# Side-chain replacements in an antibody Fv modelled against ferrous iron transport protein A

The starting design is an antibody Fv directed at ferrous iron transport protein A from an Acidobacteriota bacterium. All structures and binding changes described here are computed, and none is measured experimentally.

Target: MTGEPGVSLTELRTGDKARLVSMNPEVELRLFGFGLFPGIEIELLQRFPSYIIRCERTEVALETSVASQVRVTVVR

Starting design: VH: QVQLVESGGGVVQPGRSLRLSCAASGFTLSDYVMHWVRQAPGKGLEWVAVMNQGGDRTDYVDSVKGRFTISRDNSKNTLYLQMNRLRAEDTAVYYCARLIIVTITLDDSYVYIGMDVWGQGTTVTVSS VL: DIQMTQSPSSLSASVGDRVTITCRASQGIYHFLGWYQQKPGKAPKRLIYAADRLASGVPSRFSGSGSGTEFTLTISSVQPEDFVTYYCLQNLELPWTFGGGTKVEIK

The predicted pose of the binder on its target:
């Protein structure tokens, strides 16, 4: 059942922790500049008005259209 | 140069409707998350409604859900609040506010959110 | 919903006094807290965002501190124009909620 990892970032609930899996190349380029790349663990802080994710000392705000293109696996 | 101006307030009887306008100048309204905030006479501030940049996501405080609708006309650079089935408890000064979201990078990158531009407000009075 | 308890509801001070206003959140809100000033008959004006960042054009006598559930606005030396009302706002989770306000009055 785990052969196809990942859900959209937009499917996380506030407070969920997840691991970045993949994203659209344009989104990846943007997030790379913040040190956010596949394998990094993030926490979802807010879903609306923006998706705000945090990895240790870095927080990034994503619009829905961008967030929907980010795939993650829930880390519980 | 950046400005929000509300209009459309007035005195109405309970059960009636009003539409508030919030005209933006100096910036493009659809580039920002927009809010309505109200203040009853002699009371504190209460958040009422929000619309995202795309206009496809909205939310409301429970007391107005199903009665109030936030909307926008991009060609007029104007935000609206349609208020139906008005109650005495809706009596307030209504403000529109622009939300700004900022990421500041030093050693850390944090997201900062705040309502940076407010209109002067428009008064709605609901009384018999 | 996240409730914000602001205290005191009012206080009296003389020009030059140090004034402290507190907000407590009913659950952790990280740094997602703003402080707003409102003069009678006017729209609110943002003073502090992200708990401790001073907004542009705001005098340095204003400062914010705190994280999690406890937050403080401090005016180091109150000036005549500061005798107005102050609100905190949590902006982590909708519905966004304001504190009940603190009216700072001249003694």
């Amino acid at each position: 059942m785990t052969g196809e990892p990942g859900v959209s970032l937009t499917e996380l609930r506030t407070g969920d922790k997840a691991r970045l899996v993949s994203m659209n190349p344009e989104v990846e380029l943007r997030l790379f500049g913040f040190g956010l790349f596949p394998g990094i663990e993030i926490e979802l802080l807010q879903r609306f008005p923006s998706y705000i994710i945090r990895c240790e000392r870095t927080e990034v705000a994503l619009e829905t259209s961008v967030a929907s293109q980010v795939r993650v696996t829930v880390v519980r | 140069q950046v400005q929000l101006v509300e209009s459309g307030g007035g005195v109405v009887q309970p059960g009636r409707s009003l539409r508030l306008s919030c005209a933006a100048s100096g910036f493009t309204l659809s580039d920002y998350v927009m809010h309505w905030v109200r203040q009853a006479p002699g009371k504190g501030l209460e958040w009422v409604a929000v619309m995202n940049q795309g206009g496809d996501r909205t939310d409301y405080v429970d007391s107005v859900k199903g009665r109030f609708t936030i909307s926008r006309d991009n060609s007029k650079n104007t935000l609206y609040l349609q208020m139906n089935r008005l109650r005495a408890e809706d009596t307030a000064v209504y403000y529109c506010a622009r939300l700004i979201i900022v990421t500041i990078t030093l050693d850390d990158s944090y997201v900062y959110i705040g309502m940076d531009v407010w209109g002067q407000g428009t008064t709605v009075t609901v009384s018999s | 919903d996240i409730q914000m308890t602001q205290s005191p509801s009012s206080l009296s001070a003389s020009v030059g006094d140090r004034v402290t206003i507190t907000c407590r959140a009913s659950q952790g809100i990280y740094h997602f807290l703003g402080w707003y000033q409102q003069k009678p008959g006017k729209a609110p004006k943002r003073l502090i965002y992200a708990a401790d960042r001073l907004a542009s054009g705001v005098p340095s006598r204003f400062s914010g501190s705190g994280s999690g559930t406890e937050f403080t606005l401090t005016i180091s030396s109150v000036q005549p124009e500061d005798f107005v009302t102050y609100y905190c706002l949590q902006n982590l989770e909708l519905p966004w909620t304001f504190g009940g306000g603190t009216k700072v009055e001249i003694k």

Numbering is sequential along each chain, and residues labelled heavy or light belong to the antibody. Heavy Val33, Val50, Asn52 and Arg57, with light Leu94 and Trp96, surround the target loop carrying Phe48 and Pro49. CDR-H3 runs along target Arg57 to Ala61, making backbone hydrogen bonds through heavy Ser109 and Val111. Light Tyr30 and His31 hydrogen-bond to target Glu43 and Glu59, respectively, while light Phe32 rests on target Leu45 and Ile52.

Each mutant is compared with the reference, the best design up to that point, which is initially the starting design.

## 1. Heavy R57N + D59L

This mutant comes out behind in the prediction and is not retained. In CDR-H2, heavy Arg57 lies against target Phe48 and hydrogen-bonds to target Thr64 and the Arg47 backbone, while heavy Asp59 only grazes Phe48. The shorter asparagine may lack the necessary reach, but the mutant cannot be placed reliably, so its contacts are unknown.

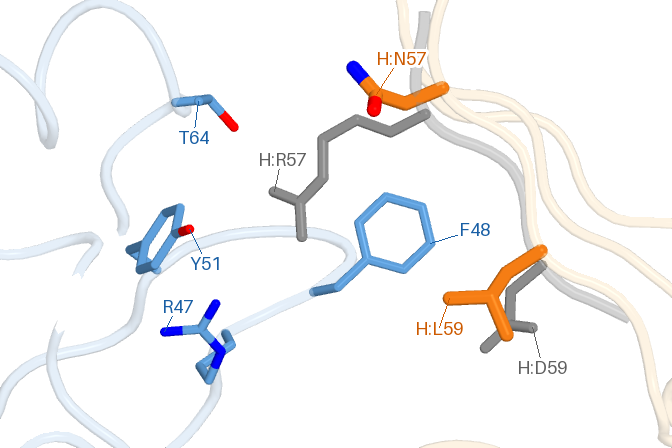
Heavy R57N + D59L laid onto the reference pose near target Arg47, Phe48 and Thr64, with old side chains gray, new ones orange and target residues blue. Throughout, dashed lines are the polar contacts of just the one model drawn; a bond that most other predictions lack is treated as absent in the text.

## 2. Heavy D107E + Y110K

The pair is expected to enhance affinity and becomes the reference. Heavy position 107 in CDR-H3 has no lasting target contact with either residue. Heavy Tyr110 packs against target Arg57 and Glu59, whereas lysine merely brushes Glu59, and heavy Ser109 gains a hydrogen bond to that residue's backbone. A positive charge near the glutamate may help, although no salt bridge appears and neither replacement is isolated.

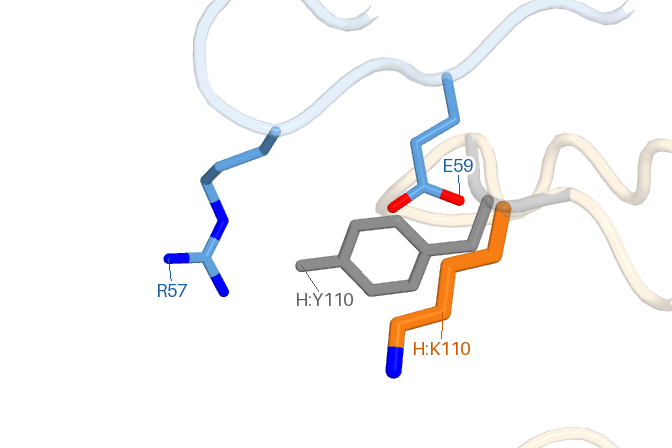
Heavy Y110K with target Arg57 and Glu59.

## 3. Heavy R57F + L99P

Predicted affinity falls, and the reference stands. Heavy Phe57 keeps contact with target Phe48 and removes a positive charge near target Arg47, but forfeits the arginine's hydrogen bonds. Proline at heavy 99 loses a faint contact with target Pro49. Farther along CDR-H3, heavy Ser109 loses its backbone bond to target Arg57, perhaps because proline alters the loop.

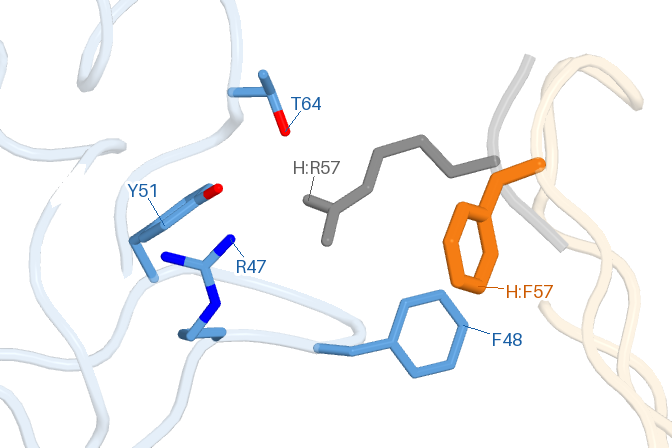
Heavy R57F with target Arg47, Phe48 and Thr64.

## 4. Light N91Q + W96Y

These CDR-L3 replacements leave the prediction about level and are not carried forward. Light position 91 bonds to target Gln46 through its backbone, which glutamine preserves. The smaller ring at light 96 reduces packing on target Pro49 to a glancing touch, with no evident net cost.

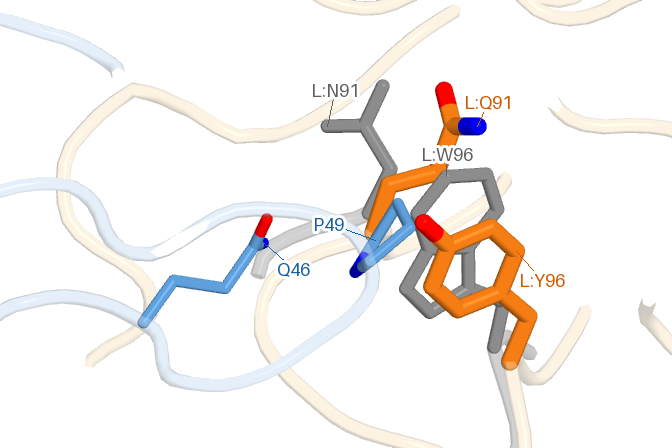
Light N91Q + W96Y with target Gln46 and Pro49.

## 5. Light L92N

Asparagine comes out ahead in the prediction and joins the reference. Light Leu92 offers only a backbone hydrogen bond to target Gln46. Asparagine keeps it and adds a side-chain bond to the backbone of target Leu45. Nearby packing also shifts, but the likely benefit is an amide satisfying a polar group on the target strand, which leucine cannot do.

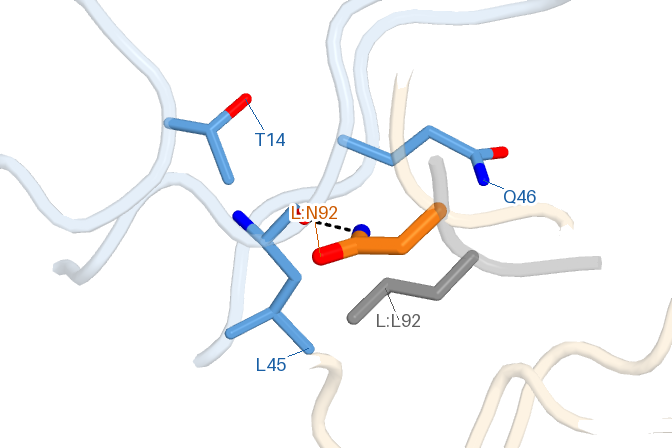
Light L92N with target Thr14, Leu45 and Gln46.

## 6. Heavy K110T

Expected affinity is essentially unchanged, so lysine stays. In the current reference heavy Lys110 packs against target Glu59, which threonine hardly reaches. A positive charge therefore seems dispensable here.

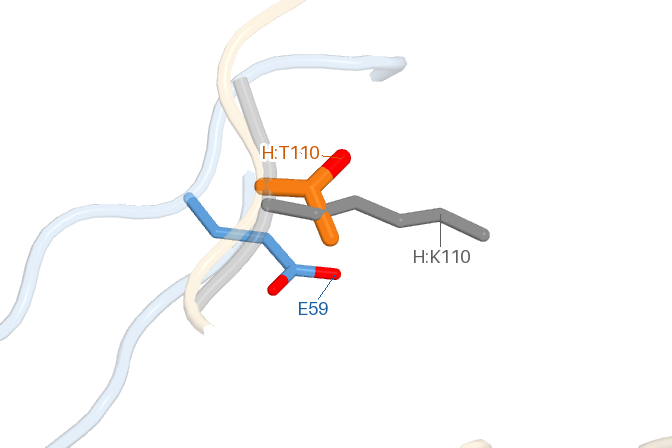
Heavy K110T with target Glu59.

## 7. Heavy R57Q + S109Y

The combination is expected to reduce affinity and is dropped. Heavy Gln57 retains contact with target Phe48 and Thr64 but loses the bond to the Arg47 backbone. Heavy Tyr109 keeps the main-chain pairing with target Glu59, without serine's additional hydroxyl bond. The salt bridge between heavy Asp108 and target Arg57 also disappears. Either replacement could be responsible.

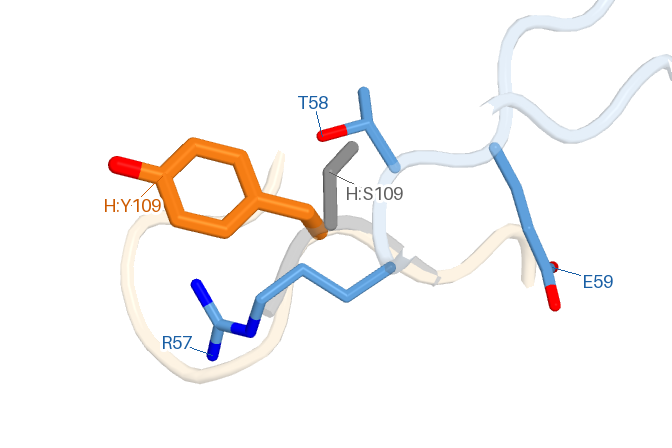
Heavy S109Y with target Arg57, Thr58 and Glu59.

## 8. Heavy K110N

Asparagine lands far behind in the prediction, and lysine is kept. Both residues pack against target Glu59, so the contacts do not explain the drop. Loss of charge is also an insufficient explanation, since threonine is tolerated.

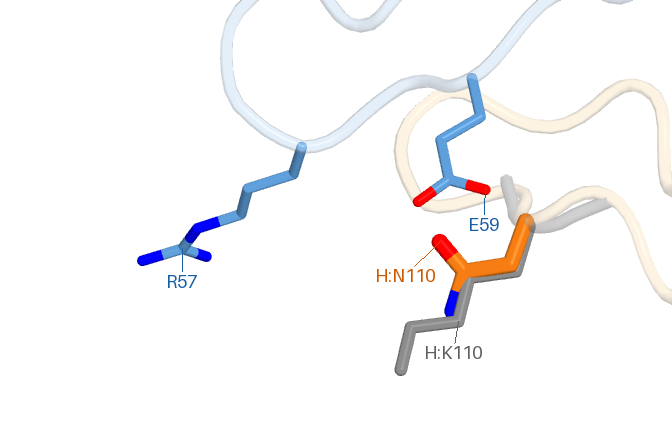
Heavy K110N with target Arg57 and Glu59.

## 9. Heavy D108S + light N92H

A large reduction in affinity is predicted, leaving the reference in place. Heavy Ser108 exchanges the salt bridge to target Arg57 for a hydrogen bond to its backbone. Light His92 still bonds to the target Leu45 backbone and now touches Thr14, but loses its main-chain bond to Gln46. The bulkier ring may displace CDR-L3, although the two effects cannot be separated.

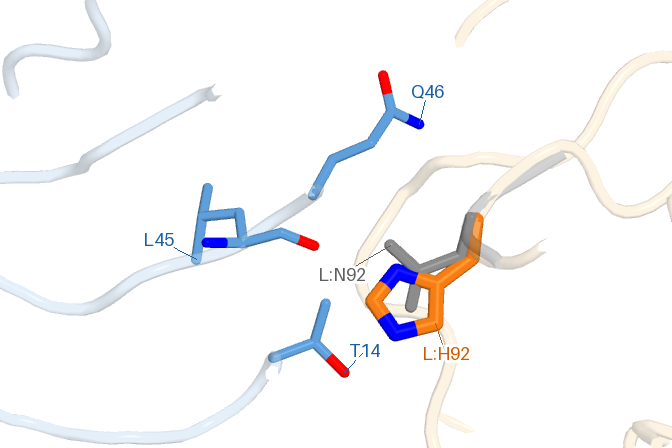
Light N92H with target Thr14, Leu45 and Gln46.

## 10. Light N91Y

The prediction barely moves, and tyrosine is not adopted. As with glutamine, the backbone bond to target Gln46 survives a change of side chain. Light Asn92 loses its own bond to Gln46, while heavy Ile113 gains packing on target Pro49, possibly offsetting the loss.

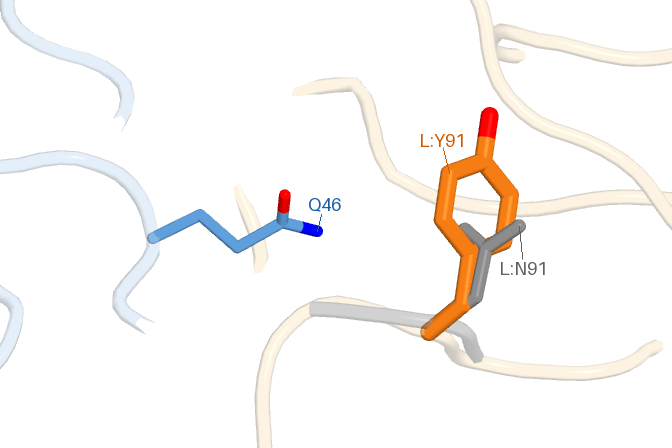
Light N91Y with target Gln46.

## 11. Heavy S109H + light N91R

This mutant comes out far behind in the prediction and is discarded. In the reference, heavy Ser109 lies against target Thr58 and bonds to the Glu59 backbone, while the main chain of light Asn91 engages target Gln46. Histidine might crowd the strand, or arginine might bring an unsuitable charge, but no dependable model of the complex emerges to distinguish these possibilities.

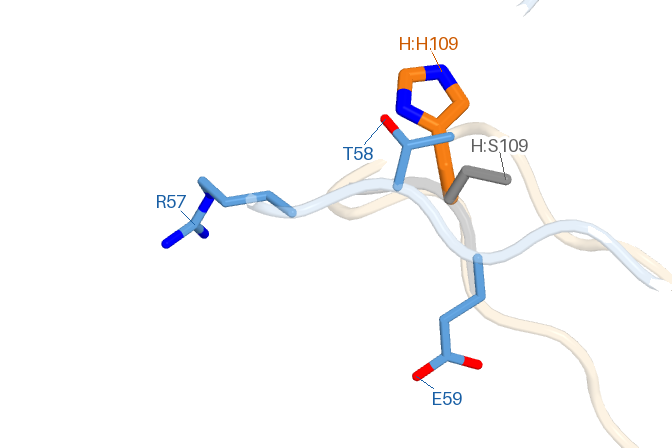
Heavy S109H with target Arg57, Thr58 and Glu59.

## 12. Heavy D108N + light Y30H

Affinity is expected to fall sharply, so neither replacement is kept. Asparagine removes the charge that pairs with target Arg57. Histidine is shorter than light Tyr30, which hydrogen-bonds to target Glu43 and covers Leu45. The mutant's placement is too uncertain to show which contacts survive.

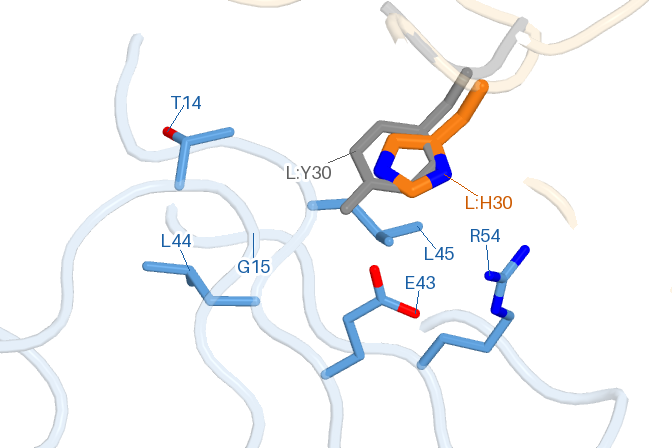
Light Y30H with target Glu43, Leu45 and Arg54.

## 13. Heavy D108Y

Tyrosine is expected to enhance affinity and enters the reference. It gives up the salt bridge to target Arg57 but still packs against that residue. An aromatic ring can pair well with arginine and costs less to desolvate than aspartate, which may explain the gain. Loss of the salt bridge alone is thus unlikely to account for mutants 7, 9 and 12.

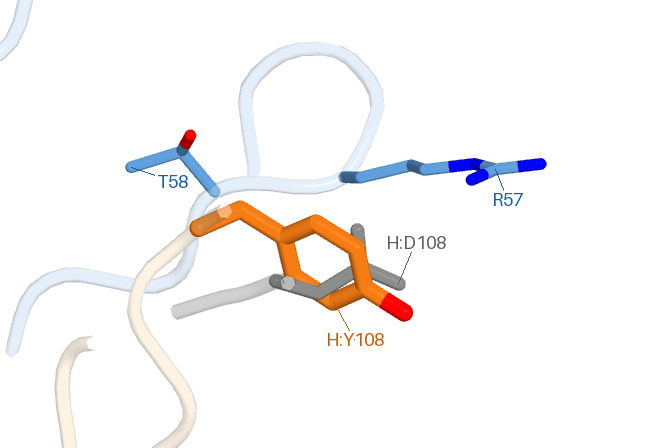
Heavy D108Y with target Arg57 and Thr58.

## 14. Heavy I100L

No appreciable change is predicted, and isoleucine remains. Neither of these similar hydrophobic residues makes sustained contact with the target from this CDR-H3 position.

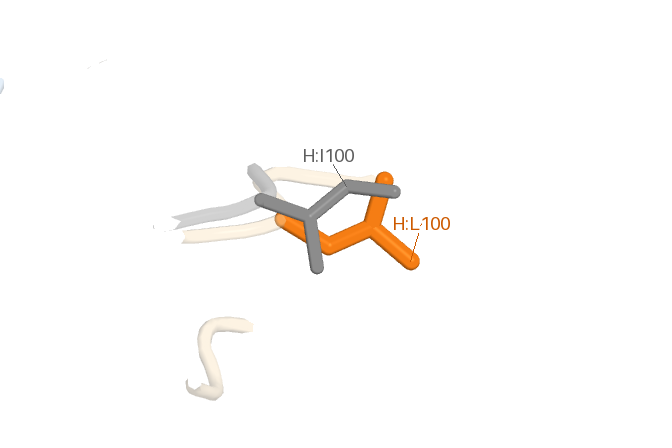
Heavy I100L, with no target residue close enough to draw.

## 15. Heavy S109P + light Y30L

The pair falls far behind in the prediction and is set aside. Proline lacks both the hydroxyl and the backbone NH of heavy Ser109, which bonds to the target Glu59 main chain. Leucine cannot reproduce the hydrogen bond from light Tyr30 to target Glu43. These explanations remain inferences, as the binding mode is unresolved.

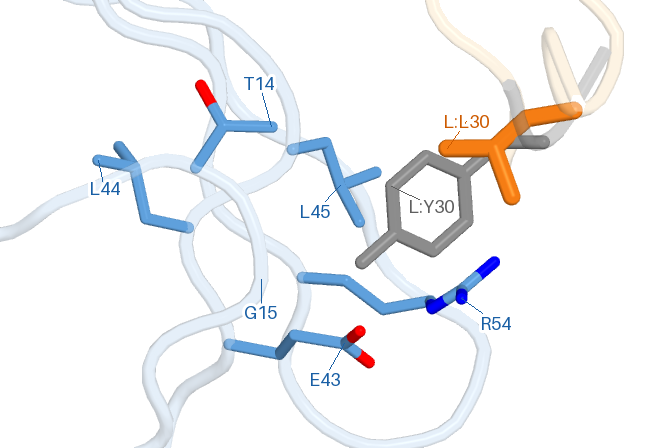
Light Y30L with target Glu43, Leu45 and Arg54.

## 16. Heavy G114S + light W96Y

This mutant comes out ahead in the prediction and becomes the reference. Heavy position 114 stays clear of the target, and either ring at light 96 only skims target Phe48 and Pro49. Heavy Val111 regains packing on target Val60. Serine might restrain CDR-H3, but the contacts explain little. W96Y also occurs in the neutral mutant 4, with a different partner and background, so neither replacement can be credited alone.

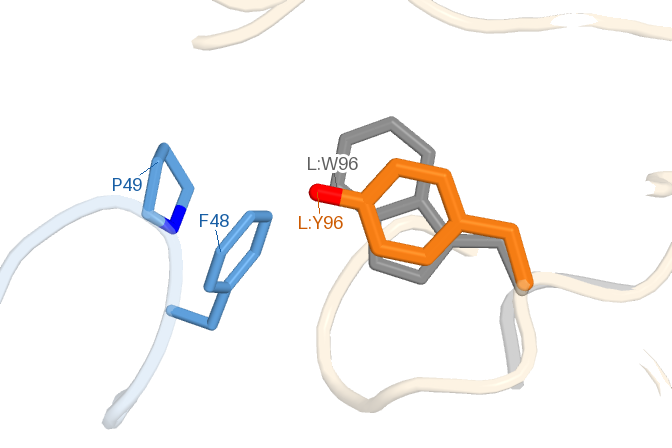
Light W96Y with target Phe48 and Pro49.

## Final design and target preferences

The best design carries heavy D107E + D108Y + Y110K + G114S and light L92N + W96Y. It is confidently modelled and comes out far ahead of the starting design in the prediction.

Final design: VH: QVQLVESGGGVVQPGRSLRLSCAASGFTLSDYVMHWVRQAPGKGLEWVAVMNQGGDRTDYVDSVKGRFTISRDNSKNTLYLQMNRLRAEDTAVYYCARLIIVTITLEYSKVYISMDVWGQGTTVTVSS VL: DIQMTQSPSSLSASVGDRVTITCRASQGIYHFLGWYQQKPGKAPKRLIYAADRLASGVPSRFSGSGSGTEFTLTISSVQPEDFVTYYCLQNNELPYTFGGGTKVEIK

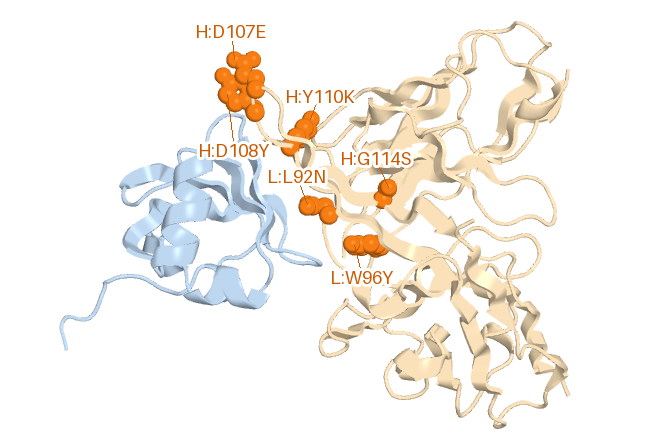
The final complex, with the target pale blue, the antibody pale orange and side chains that differ from the start as orange spheres.

The predictions favor mainly nonpolar packing around target Phe48 and Pro49, supplied by heavy Val33, Val50, Leu99 and Ile101 and light Leu94. Heavy Val111 and light Phe32 provide similar cover around target Ile52. Hydrogen bonds along the strands complete the interface: heavy Ser109 and Val111 engage target Glu59, light Tyr30 and His31 meet its acidic side chains Glu43 and Glu59, and light Asn91 and Asn92 bond to target Gln46.

The clearest computed preferences are a small amide at light 92, facing the target Leu45 backbone, and tyrosine over aspartate at heavy 108, beside target Arg57. Heavy 110 accepts lysine or threonine, but asparagine is best avoided. Light 91 tolerates glutamine or tyrosine. The predictions also favor keeping the long heavy Arg57, the small, polar heavy Ser109 and the hydroxyl-bearing ring of light Tyr30. Every mutant altering one of these falls behind, although each also carries a second replacement.